# A helical minibinder against a DUF4258 protein

The starting design is a 91-residue minibinder that lays its fifth helix across a DUF4258 domain-containing protein from Bacillota, with its fourth helix and the connecting loop alongside.

Target sequence: MDTIKIEDIQALCNARKIIWSSHCAQRLIKRNIPKADVKNALLNGEIIEQYPTDYPYPSCLVLGLTLKQLYLHVVGAIGNEALFMITAYYPNRDKWMPDFKTRKEQKQ

Starting binder: GRSLREQLLGPTMREVRATMKRLVRRHIGDPRLQRSYERTIDRASDEQIRRFIESFFKRAPKRIPGPEDEEELVLYFEDKLQVFLYVAGNQ

In silico complex, binder last:
Amino acid sequence: MDTIKIEDIQALCNARKIIWSSHCAQRLIKRNIPKADVKNALLNGEIIEQYPTDYPYPSCLVLGLTLKQLYLHVVGAIGNEALFMITAYYPNRDKWMPDFKTRKEQKQ
Amino acid sequence: GRSLREQLLGPTMREVRATMKRLVRRHIGDPRLQRSYERTIDRASDEQIRRFIESFFKRAPKRIPGPEDEEELVLYFEDKLQVFLYVAGNQ
Repeated sequence: MDTIKIEDIQALCNARKIIWSSHCAQRLIKRNIPKADVKNALLNGEIIEQYPTDYPYPSCLVLGLTLKQLYLHVVGAIGNEALFMITAYYPNRDKWMPDFKTRKEQKQ
Repeated sequence: GRSLREQLLGPTMREVRATMKRLVRRHIGDPRLQRSYERTIDRASDEQIRRFIESFFKRAPKRIPGPEDEEELVLYFEDKLQVFLYVAGNQ
């Protein structure tokens, strides 16, 4: 497997093989992002970026929807039969086009 | 102060490990987990740490999933650091 497939993420989520660090959990609380919304976004979402050279495990960016139908970005890594939750956030237009899938060009 | 890039790229590996330990202590309240991560930082090879840091800076400044200001870059590094330390500590 050269890249992460959304089906692999969804299988790990459904199997309850998600690793939530205390850092990640604290950050989600500060951002007002319940774990249920992260899971919903993974289960209804799509991978919009791949980070295959991330060390120690490859990671990806998922775009999905919260339970209240808000766009959410979720970054996860897959390795050792687990999904590591790196971070999640509500995307904004500062860096993303209206579809929240395409990055705006970097300014100089 | 010094940017994250300046704290992690260029300094000696002793200084780099000290920076990583400071970041671990900043947000971990559980003393047992904190000690475990600090021990892992000490035991990880120079090559493992260098590879992690280089991988992070290759992509993160231009491809981070959130805001690109320095504070958000540090928070994102802390998230990635935790994954690195979890894996390194289980090897």

On helix 5, binder E78 and D79 pair with target R27, binder K80 pairs with target D54, and binder Q82 hydrogen-bonds to target S21 and H23. Binder F84 and V87 meet the target's Y55–Y57 loop, which helix 4 also touches.

All structures and binding effects here are computed, and experiments would be needed to confirm them. Each mutant is compared with its parent, the best design up to that point.

## 1. P65G/E68L

P65G/E68L is computed to be unfavorable. In the binder's loop, P65 rests against target V75 and Y89, and E68 grazes target K95 and Q106. Neither new residue holds a contact. Lost packing and a looser backbone may both contribute.

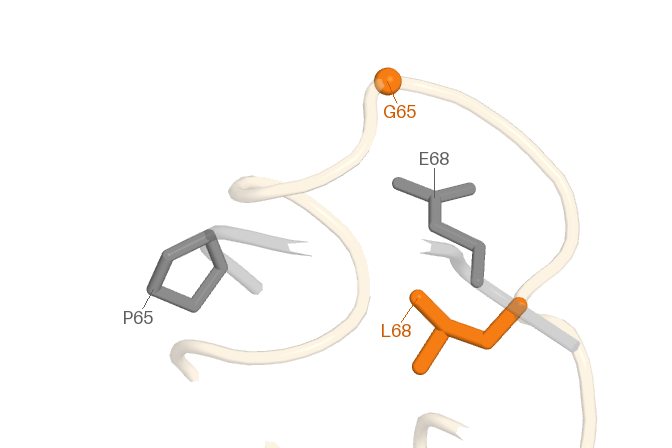
The P65G/E68L site with the old binder overlaid on the new pose, old side chains gray and new orange; no target residue (blue elsewhere) is near enough to draw. Dashes in these pictures mark polar contacts in a single prediction; only those that persist from model to model count as bonds in the text.

## 2. K80A/F84L

The pair K80A/F84L is computed to be strongly unfavorable. In the parent, K80 bridges to target D54 and touches target I86, while binder F84 lies against target Y55 and P56. The mutant cannot be placed reliably, and the loss of the charge cannot be separated from that of the ring.

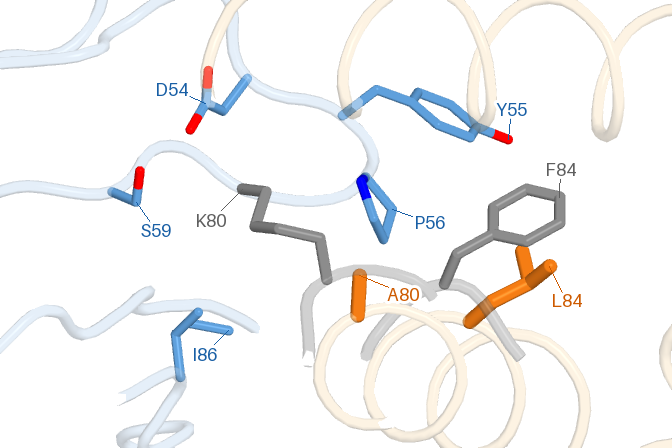
K80A/F84L with target D54, Y55, P56 and I86.

## 3. L75Y/F84L

For L75Y/F84L, the computed effect is strongly unfavorable. Binder L75 originally leans on target R27, but the mutant has no dependable binding geometry. Because mutant 2 shares F84L, suspicion falls on the missing aromatic ring, although a bulky tyrosine could add its own penalty.

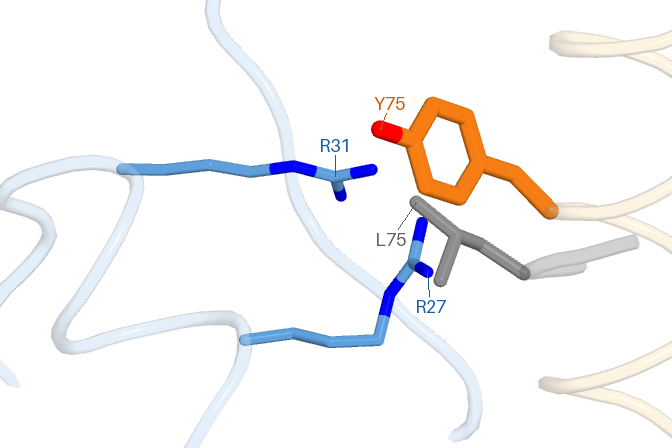
L75Y beside target R27 and R31.

## 4. Q48Y/D79Q

Q48Y/D79Q is computed to be highly unfavorable. Q48, on helix 4, only brushes target Y55, whereas D79 forms a salt bridge with target R27 and touches target I86. Removing that charge is a plausible cause, but the mutant's placement is too uncertain to tell.

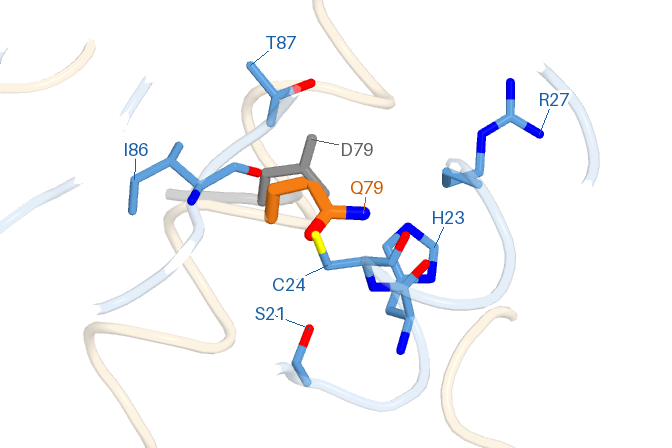
D79Q among target H23, C24, R27 and I86.

## 5. R63A/E78V

Together, R63A/E78V are computed to be strongly favorable. At the end of helix 4, R63 skims target E49, Y51 and R103; alanine keeps only the last of these. On helix 5, valine gives up the E78 salt bridge to target R27 and settles against target H23.

Binder E72 now pairs with target R27, and the backbones of binder I64 and G66 hydrogen-bond to target K95. The benefit may come from this wider rearrangement. The mutant becomes the parent.

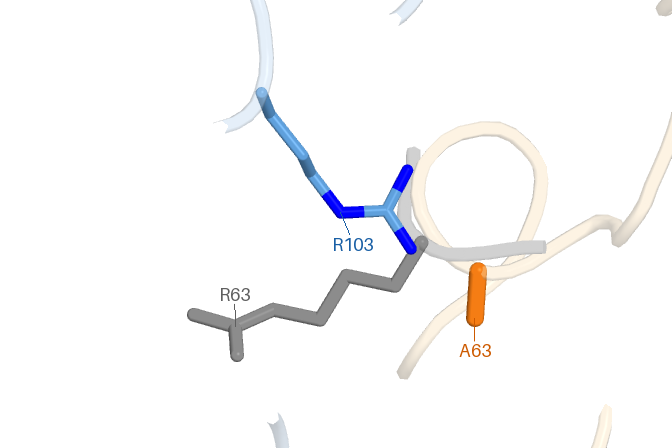
R63A near target R103.

## 6. A88M

The single replacement A88M is computed to be favorable. Alanine, late in helix 5, makes no lasting contact, while methionine reaches target P56, probably extending the nonpolar interface. Binder V87 also gains target F84, and binder Q82 bonds to the backbone of target H23. A88M is carried forward.

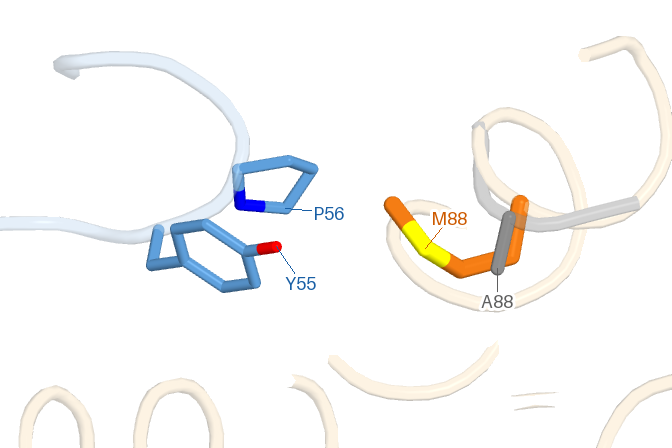
A88M with target Y55 and P56.

## 7. D79L/Q82E

An unfavorable effect is computed for D79L/Q82E. Leucine touches target H23 and C24 but cannot replace the salt bridge to target R27. E82 preserves the hydrogen bonds around target S21–H23 and adds one to the S22 backbone. Target K95 exchanges its bonds to the binder's loop backbone for a salt bridge with binder E68.

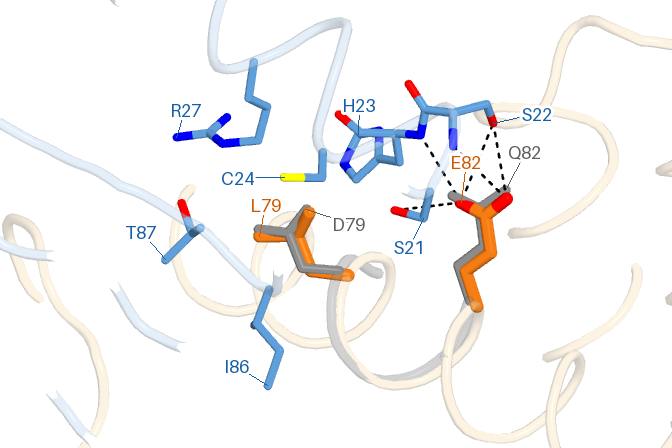
D79L/Q82E with target S21, S22, H23, C24 and R27.

## 8. G66W/E72Q

G66W/E72Q is computed to be unfavorable. Tryptophan only grazes target N92, and the binder loop loses its hydrogen bonds to target K95. On helix 5, glutamine reduces the E72 salt bridges with target R27 and R31 to a hydrogen bond with R31. Either loss could account for the result.

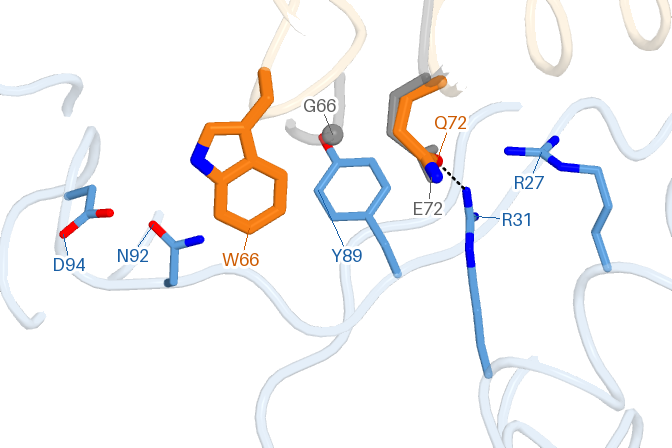
G66W/E72Q with target R27, R31 and N92.

## 9. D79K/F84S

The computed effect of D79K/F84S is strongly unfavorable, and no reliable complex emerges. Lysine puts a positive charge where aspartate pairs with target R27, while serine removes the ring that covers target Y55 and P56. Repulsion and lost packing are both reasonable explanations.

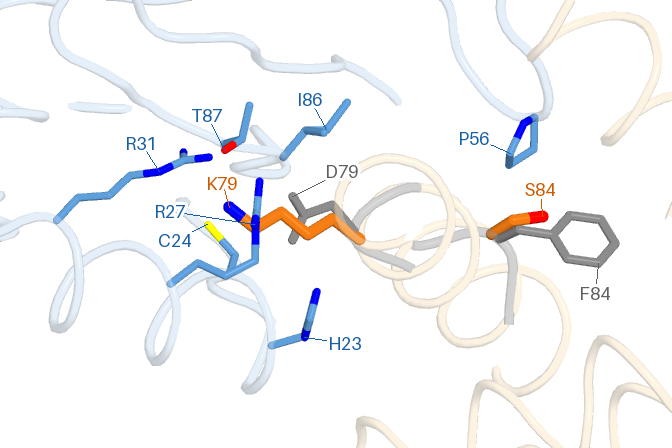
D79K/F84S overlaid on the earlier design's pose, with target H23, R27, P56 and I86.

## 10. L33F

L33F is computed to be neutral, so the parent stays. On helix 3, leucine has only glancing contact with target S22, and phenylalanine has none that persists. The position appears peripheral, and the accompanying loss of the bond from binder I64 to target K95 has no evident cost.

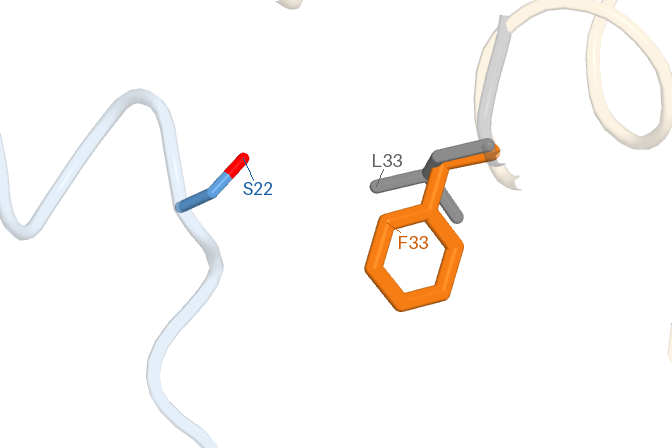
L33F near target S22.

## 11. E68D/K80V

Little change is computed for E68D/K80V. The shorter D68 loses contact with target K95, while V80 gives up the salt bridge to target D54 and scarcely reaches target I86. That salt bridge seems dispensable in this parent.

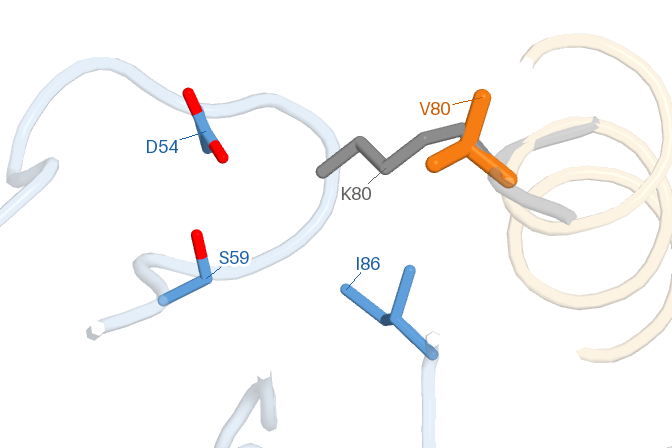
K80V with target D54, S59 and I86.

## 12. S55R/P65G

S55R/P65G is computed to be about neutral. On helix 4, arginine trades serine's hydrogen bond to the target Y55 backbone for one to the target T53 backbone, and lies along both residues. G65 leaves target Y89 but takes over bonding to target K95 from its loop neighbors. Gains and losses may cancel.

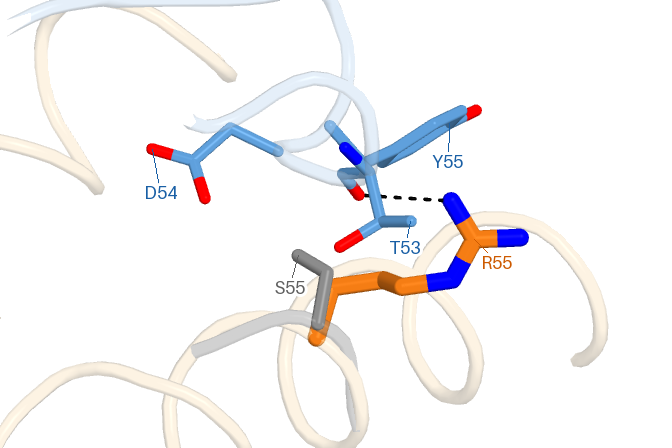
S55R beside target T53, D54 and Y55.

## 13. D79L

Alone, D79L is computed to be strongly unfavorable. Leucine contacts target H23 and C24 but loses target I86 and the salt bridge to target R27, suggesting that nonpolar contact cannot substitute for the carboxylate. Mutant 7 has the same parent and a smaller penalty, so Q82E appears to compensate in part.

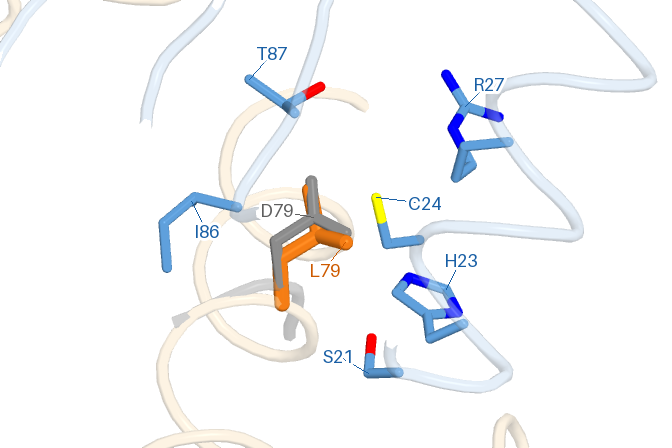
D79L among target H23, C24, R27 and I86.

## 14. F52M/V83W

The combination F52M/V83W is computed to be unfavorable. Binder V83 touches target F84; tryptophan also reaches target P56, Y57, A77 and I86. However, M52 on helix 4 retains little of phenylalanine's contact with target Y55, and binder Q82 loses bonds to target S22 and H23. These losses may outweigh the broader packing.

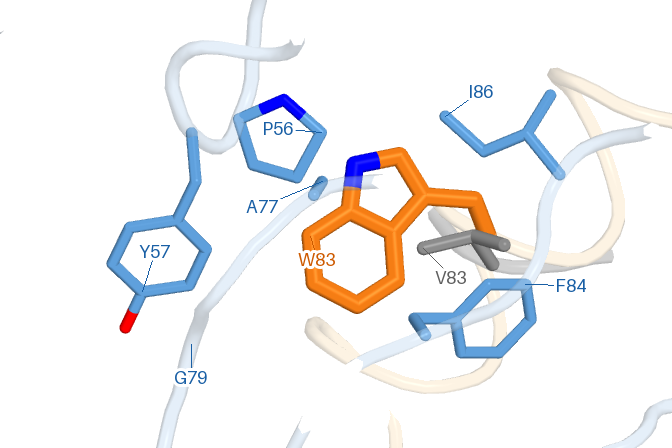
V83W with target P56, Y57, A77, F84 and I86.

## 15. L75A

L75A is computed to make essentially no difference. Alanine still meets target R27, although the backbone hydrogen bond to target H23 disappears. Leucine's extra bulk seems unnecessary here.

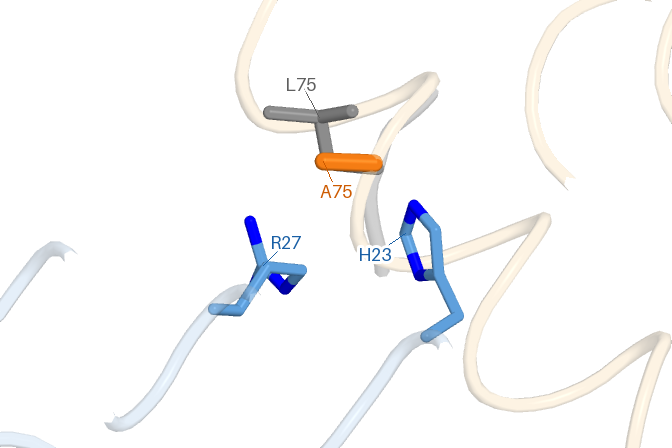
L75A beside target H23 and R27.

## 16. Q48E/L75A

For Q48E/L75A, the computed effect is neutral. A75 behaves as it does alone, and E48, like glutamine, merely brushes target Y55. A negative charge appears tolerated at this edge of the interface.

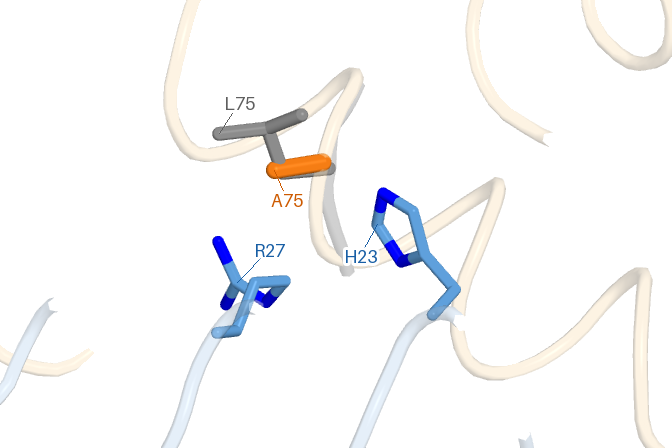
The L75A site of the double mutant, with target H23 and R27.

## 17. R59Y/Y86D

R59Y/Y86D is computed to be strongly favorable. On helix 4, R59 touches target Y51 and pairs with target D54. Tyrosine gives up that salt bridge but lies across target Y51, T53 and D54, hydrogen-bonding to the side chain and backbone of T53. Binder S55 gains a bond to target D54, and binder K62 and A63 close against target Y51.

On helix 5, D86 abandons tyrosine's contacts with target I19 and F84 and only grazes target S21. The closer fit of helix 4 is a plausible source of the gain, but neither replacement is tested alone. Both are kept.

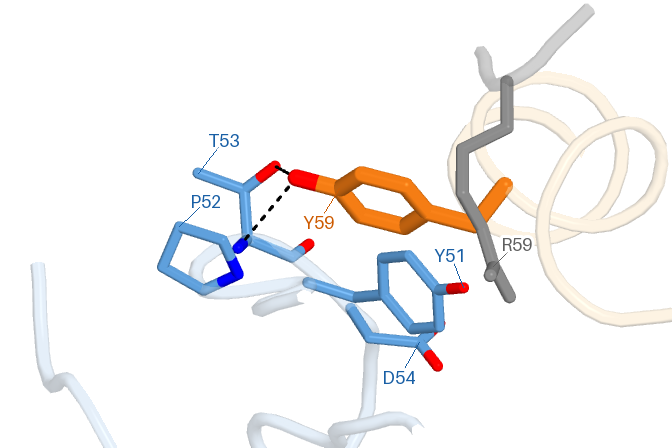
R59Y with target Y51, P52, T53 and D54.

## The resulting design and the target's preferences

The best design carries R59Y/R63A/E78V/Y86D/A88M and is computed to be far more favorable than the start.

Final binder: GRSLREQLLGPTMREVRATMKRLVRRHIGDPRLQRSYERTIDRASDEQIRRFIESFFKYAPKAIPGPEDEEELVLYFVDKLQVFLDVMGNQ

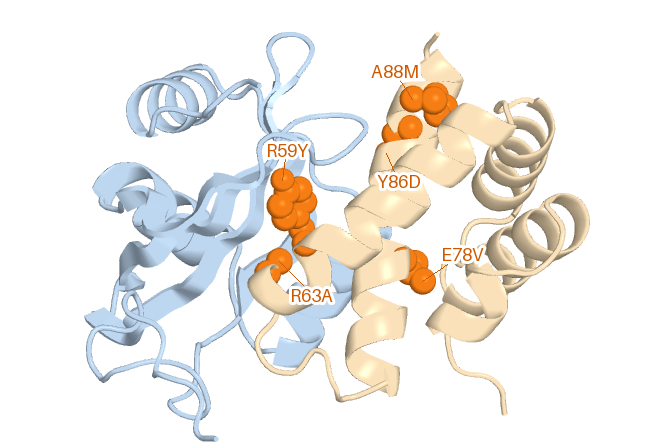
The final complex, target pale blue and binder pale orange, with side chains that differ from the start as orange spheres.

The predictions favor a helix 5 that offers acidic side chains to target R27 and R31. Binder D79 has the most direct support, with E72 a likely partner. Binder position 82 suits a hydrogen-bonding side chain facing target S21–H23, and valine at 78 supplies nonpolar contact with target H23.

Farther along, the favored designs use nonpolar V83, F84 and V87 against target F84 and the target's Y55–Y57 loop. Methionine at binder 88 is predicted to help, although it is not among the final model's steady contacts. On helix 4, aromatic F52 and Y59 and hydrogen-bonding S55 meet target Y51–Y55, with a small residue at 63; the evidence for these comes from paired replacements.

Binder positions 33, 48, 75 and 80 tolerate some change. The predictions argue most clearly against removing the charge at binder 79, and every mutant lacking the ring at binder 84 fares very poorly, though each has a second replacement. Tryptophan at binder 66 or 83 also warrants caution, since a larger side chain, even one that touches more of the target, need not improve predicted binding.